Scientist: How does a binder cover exposed hydrophobic side chains while satisfying the charged groups around them? That is the problem at this site on 7,8-dihydroneopterin aldolase.

The target sequence is: MNEDMIVLAGMVFYGFHGVDSDEQALGQRFIVDLEVHMDLEPAGRSDDIRHTVNYSRLFGTVREVVEGKSVKLLETLADRIATEILDRFPAQATRVRVKKPDPPIKGSILDYAGVEVYRRRSGSA

The starting 92-residue minibinder is: SRLRRLGAGARHALEVLVTRDAGTPEADRREEIYAAFERAGTDERQGLLSYSRDRMAYLQAWLDANDDDSPQYRRHHLAYGAFEWLYEQAAR

Predicted complex (target, then binder):
Amino acid sequence: MNEDMIVLAGMVFYGFHGVDSDEQALGQRFIVDLEVHMDLEPAGRSDDIRHTVNYSRLFGTVREVVEGKSVKLLETLADRIATEILDRFPAQATRVRVKKPDPPIKGSILDYAGVEVYRRRSGSA
Amino acid sequence: SRLRRLGAGARHALEVLVTRDAGTPEADRREEIYAAFERAGTDERQGLLSYSRDRMAYLQAWLDANDDDSPQYRRHHLAYGAFEWLYEQAAR
């Protein structure tokens, strides 16, 4: 299997996900990195947009999940994004990283706290 | 209405900040937002910019002066982030 992928990195959203009631009420920024694993050779050889996936549709799908119904866990958010990507696009697999770039952690100096999931397309059986 | 021009997340954040005391004991959050819009004339973006900037300044001063291991600190931290985001949306 080749390792080709489409990448959308650093997508910024405002959401209300979290277990803490203040997170749910006030919200915060979330940053999403997305990899869509699929064979890119047909598109690259043909220069034909019919053989690839529209970046705007990928972004819109991620936005719909992040700006939709809030969830408690970043694991849940990442899983839902991955599920929607696999359901709506011809991806063989997807990798989703969800980041809190400004976590309220006392004394912390870090770029983000986050989770990353990897999901492969499975058979319907 | 003024609120319908913002995205769904922005409207929700504004409504929460208006109806909850997210870092100040003042009860009239909604009216403060609307008054800021009226002071800026009919330009709702200018009003939101002015209000958000003023709230960020207050919240930053509070955060600088207070203990970072309290529930109130966490609320002020999140409130600052919400107004910062609203400021950025209004500035576009």

Colleague: Every structure and outcome here is a computed view of the interface, not a lab result. Each mutant is built on the best design so far, the reference, and compared with it.

Scientist: Will L17→W with W85→F let the modelled binder engage the target more strongly?

Colleague: No, far less strongly, by prediction. Binder L17 rests against target L26, and binder W85 against target Y14, but the mutant has no reliable placement. Crowding at 17 or a smaller ring at 85 could be responsible.

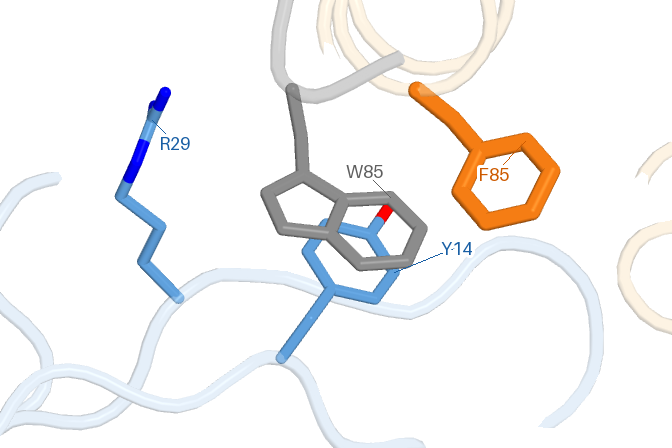
W85→F overlaid on the reference pose near target Y14 and R29, with the old side chain gray, the new one orange and target residues blue. Each close-up shows one of several predicted models, with close polar atoms joined by dashes; the text goes by what most predictions agree on, which may be fewer bonds.

Scientist: Is the D69→Y, W85→L mutant predicted to bind less or more avidly than the reference?

Colleague: Far less avidly, with its position uncertain. Tyrosine cannot keep binder D69's salt bridge to target K106, and leucine offers target Y14 no aromatic face. Either loss may matter.

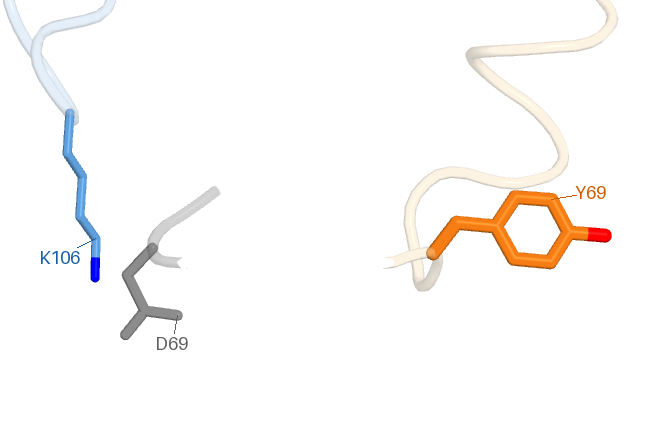
D69→Y overlaid on the reference pose near target K106.

Scientist: Which better describes L78→A with A82→I: a stronger predicted binder, or a weaker one?

Colleague: A much weaker one. Binder L78 nestles against target D22, E23 and L26, while binder A82 grazes target Y14 and L26. Alanine may leave a cavity and isoleucine may crowd its neighbours, though no dependable pose shows this.

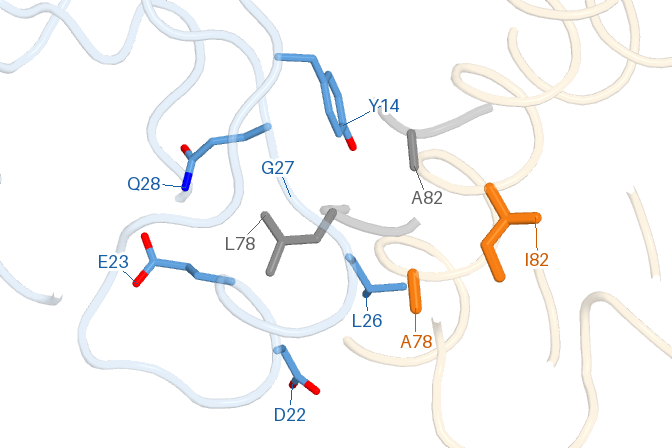
L78→A and A82→I overlaid on the reference pose near target Y14, D22, E23 and L26.

Scientist: Will H12→R with L78→I strengthen predicted binding?

Colleague: No, it weakens greatly, and the placement becomes unreliable. Binder H12 originally lies against target F16, where arginine's charge may be unwelcome. Isoleucine keeps position 78 hydrophobic but branches nearer the backbone, so it may fit target D22, E23 and L26 less well.

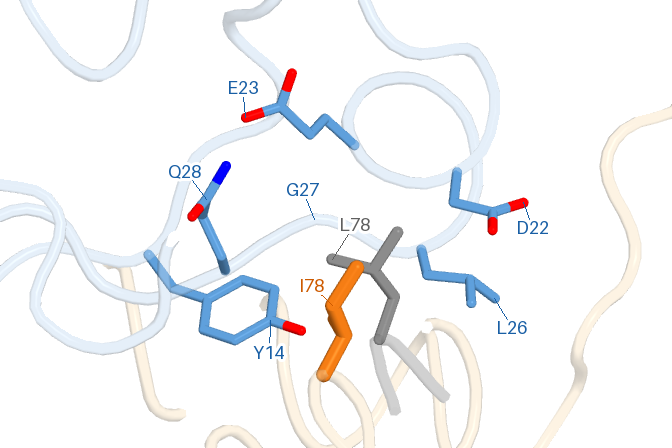
L78→I with target D22, E23, L26 and Q28.

Scientist: Is G9→I with R75→F expected to bind less or more avidly?

Colleague: Far less avidly, with no settled pose. Binder G9 just brushes target F16 and may lack room for a side chain. Phenylalanine at 75 gives up a salt bridge to target D22, offering that carboxylate only a nonpolar ring.

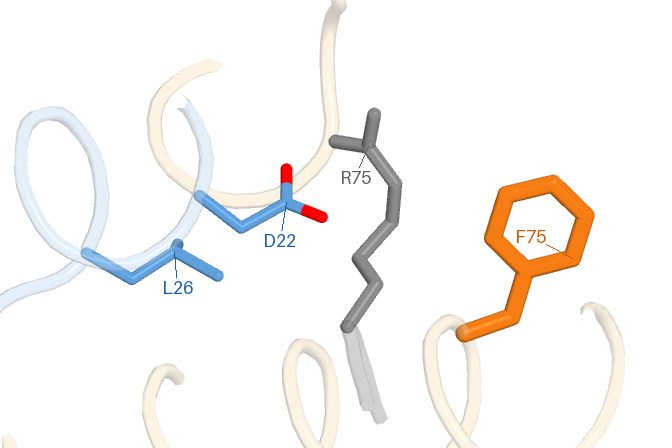
R75→F overlaid on the reference pose near target D22 and L26.

Scientist: Does H12→F with H77→Y make a stronger or weaker predicted binder?

Colleague: Neither; it binds about equivalently in the model, so the reference stays. Binder position 12 loses target F16, and 77 trades hydrogen bonds to target D102 and contact with P104 for packing against D102 and P103. The binder shifts: its V16 leaves target A25, while its R30 reaches target F16 and E67, perhaps compensating.

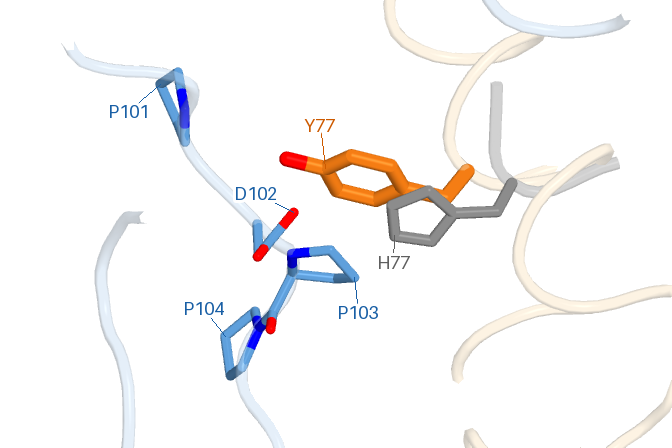
H77→Y with target P101, D102, P103 and P104.

Scientist: Will E44→S with N66→S let the binder engage more strongly?

Colleague: Yes, more strongly in the prediction, and both swaps enter the reference. Neither original loop residue holds the target, and the new S66 only skims target K106. Elsewhere, binder L78 gains target P104 and binder W85 gains target V12. The serines may help the interface helix settle.

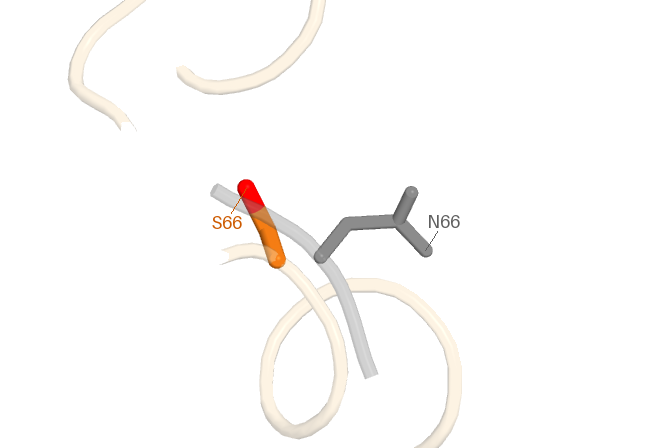
N66→S, with no target residue close enough to draw.

Scientist: Is I33→L with P71→A predicted to bind less or more avidly?

Colleague: More avidly, and both are carried forward. The contacts don't explain it: binder position 33 has no stable target partner, and 71 grazes target D22 before and after. Leucine and alanine generally suit helices, so the fold may benefit.

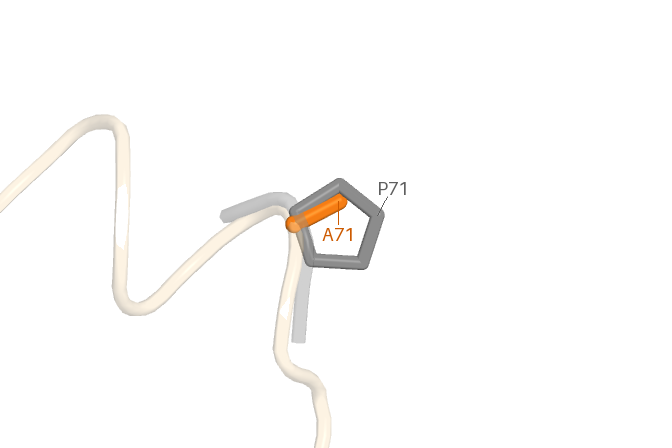
P71→A, with no target residue within drawing range.

Scientist: Which describes L17→F with D67→E: stronger or weaker in the model?

Colleague: Weaker. Binder L17's light touch on target L26 disappears with phenylalanine, and the longer acid at 67 still only brushes target K106. As with tryptophan earlier, a ring at 17 may fit poorly, but neither mutant isolates it.

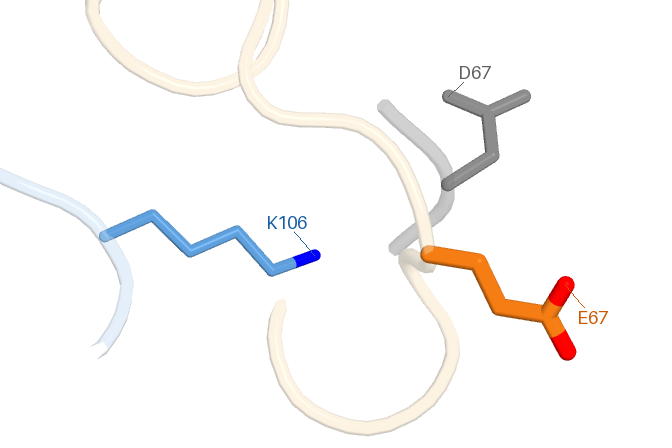
Binder D67→E with target K106.

Scientist: Will F37→W with A82→R tighten predicted binding?

Colleague: No, it loosens. Binder position 37 stays off the target. Where alanine grazed target Y14 and L26, R82 lies against Y14 and hydrogen-bonds to the L26 backbone. The pose shifts, adding packing between binder R74 and target D20, and binder E84 and target R29. These gains leave the decline unexplained.

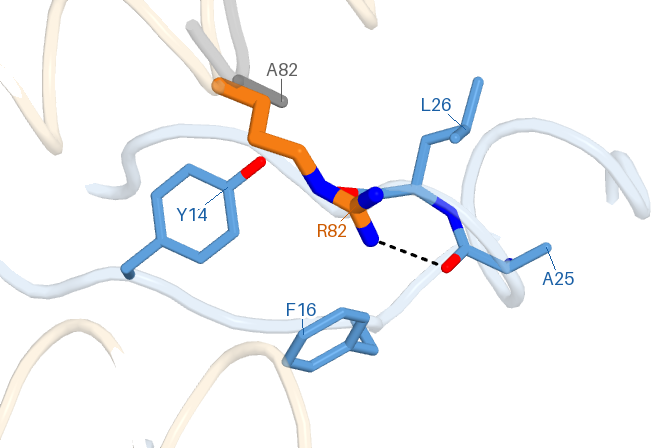
A82→R with target Y14, F16, A25 and L26.

Scientist: Should we expect A79→E with G81→E to bind less or more avidly?

Colleague: Far less avidly, with no trustworthy pose predicted. Binder A79 and G81 lightly touch target L26 and Y14, respectively. Glutamates would probably push bulk and charge against this hydrophobic patch.

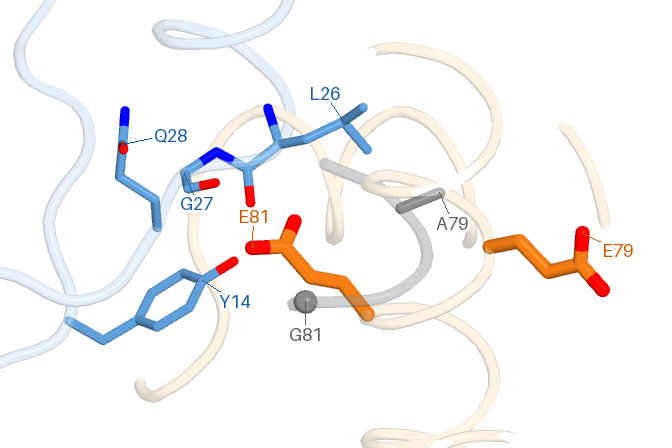
A79→E and G81→E overlaid on the reference pose near target Y14, L26, G27 and Q28.

Scientist: Is D68→A with A79→V a stronger or weaker predicted binder?

Colleague: A far weaker one. Binder position 68 loses its faint contact with target K106, although V79 now presses against target L26 and binder A13 gains target Y14. The contacts hardly explain so large a drop; losing the loop's charge or placing valine in a helix might contribute.

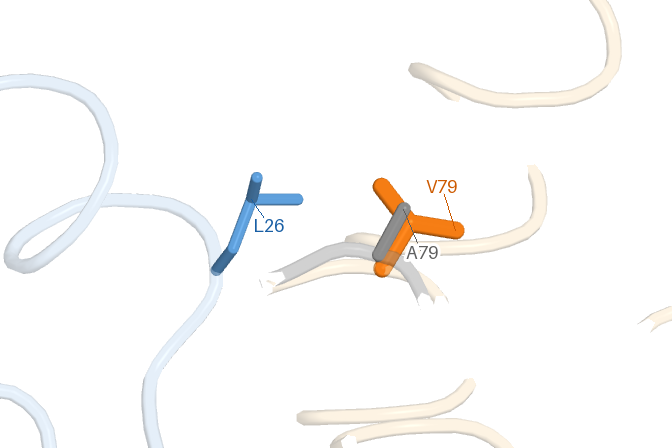
A79→V with target L26.

Scientist: Will V16→I with R20→L let the binder engage more strongly?

Colleague: No, far less strongly in the model, which cannot place it reliably. In the reference, binder V16 skims target A25, and binder R20 lies across target A25 and L26. Leucine loses arginine's reach and its charge near target D22, while isoleucine adds bulk; either might spoil the fit.

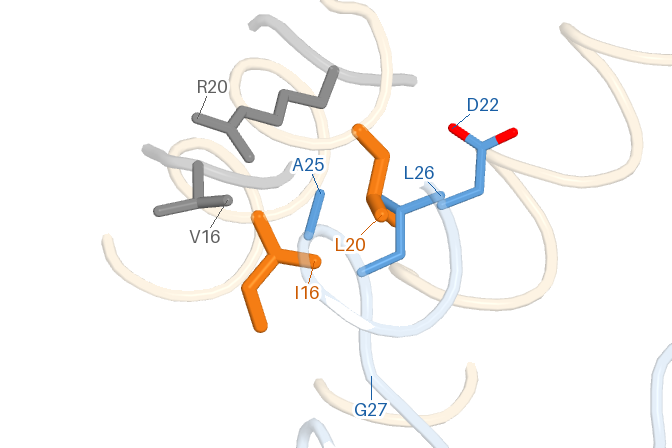
R20→L and V16→I overlaid on the reference pose near target D22, A25, L26 and G27.

Scientist: Is Y73→Q with R74→A computed to bind less or more avidly?

Colleague: Far less avidly, and its pose is uncertain. Binder Y73 lies along target K106, while binder R74 forms a salt bridge with target D20 and rests on P104. Removing both ring and charge plausibly unfastens this edge of the interface.

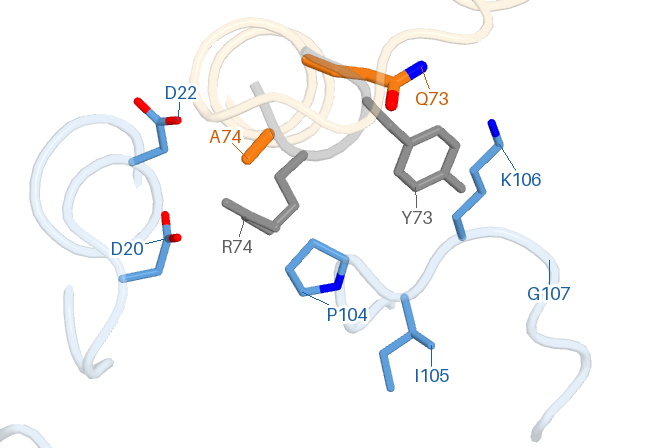
Y73→Q and R74→A overlaid on the reference pose near target D20, P104 and K106.

Scientist: Does S66→N with A82→R give a stronger or weaker predicted binder?

Colleague: A weaker one. Restoring asparagine loses the light contact with target K106, and R82 again leans on target Y14. The binder shifts, bringing its H12 to target R63 and E67 and its L17 to target Y14. Arginine may force a poorer seating, though it never appears alone.

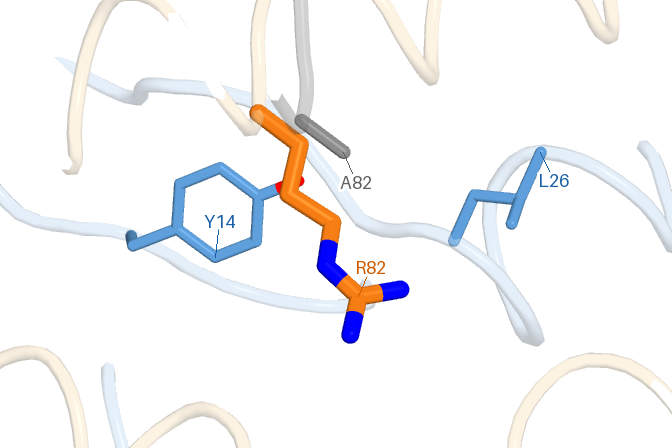
A82→R with target Y14 and L26.

Scientist: Will H77→Y with A82→R make predicted engagement stronger?

Colleague: No, far weaker, without a dependable placement. Binder H77 hydrogen-bonds to the backbone of target D102 and rests against P104. Tyrosine was tolerated alongside H12→F, so the trouble may be replacing this anchor while also crowding target Y14 and L26 with arginine.

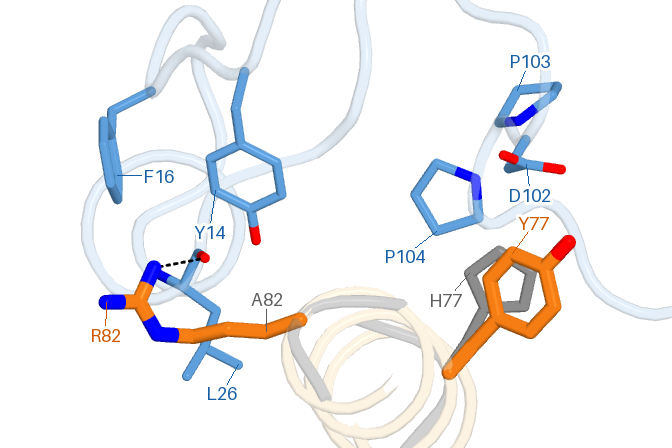
H77→Y and A82→R with target Y14, L26, D102 and P104.

Scientist: Is E31→L with R55→M predicted to bind less or more avidly?

Colleague: Far more avidly, and it becomes the reference. Neither position holds the target before or after, but binder H12 and R20 gain hydrogen bonds to the backbones of target A25 and S21, respectively. Hydrophobic replacements in helices 2 and 3 may improve internal packing and so position helix 1 better.

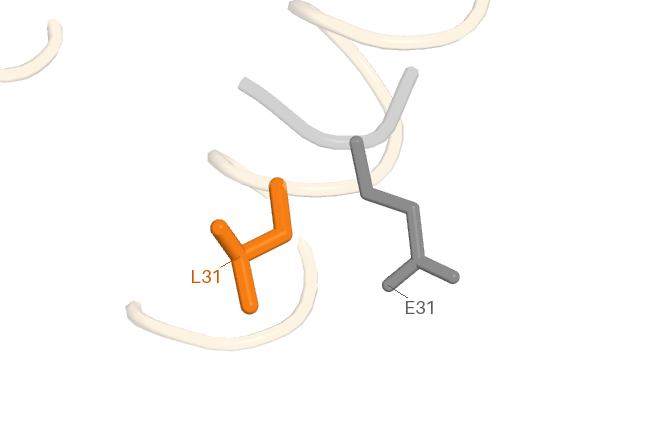
E31→L, with the old binder overlaid on the new pose and no target residue near enough to draw.

Scientist: Which design is best overall?

Colleague: That mutant, predicted to bind far better than the start. It carries E31→L, I33→L, E44→S, R55→M, N66→S and P71→A.

Its sequence is: SRLRRLGAGARHALEVLVTRDAGTPEADRRLELYAAFERAGTDSRQGLLSYSRDMMAYLQAWLDASDDDSAQYRRHHLAYGAFEWLYEQAAR

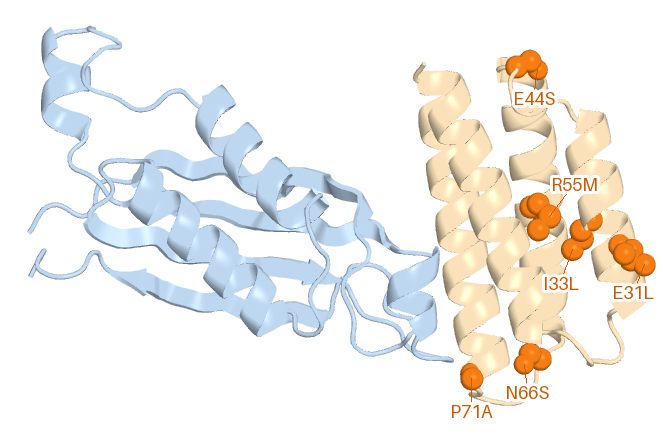
The whole final complex, with the target pale blue, the binder pale orange and side chains that differ from the start as orange spheres.

Scientist: What does this target want from a binder?

Colleague: The predictions favor a hydrophobic centre bordered by complementary charges, mostly on helix 4. Leucine at binder position 78 fits among target D22, E23, L26, Q28 and P104, and tryptophan at 85 covers target V12, Y14 and R29. Binder arginines pair with target acids, 74 with D20, and 20 and 75 with D22, while binder glutamates 84 and 88 meet target R29.

Around these, binder H77 hydrogen-bonds to target D102, and binder H12 to the backbone of target A25. Binder V16 covers target A25 and L26, and binder S66, D69 and Y73 gather around target K106.

The predictions disfavor removing those salt bridges, reshaping binder 78 or 85, or enlarging 9, 17, 79, 81 or 82, although paired swaps leave individual blame uncertain. They favor preserving the binding face and refining the helices and loops that support it.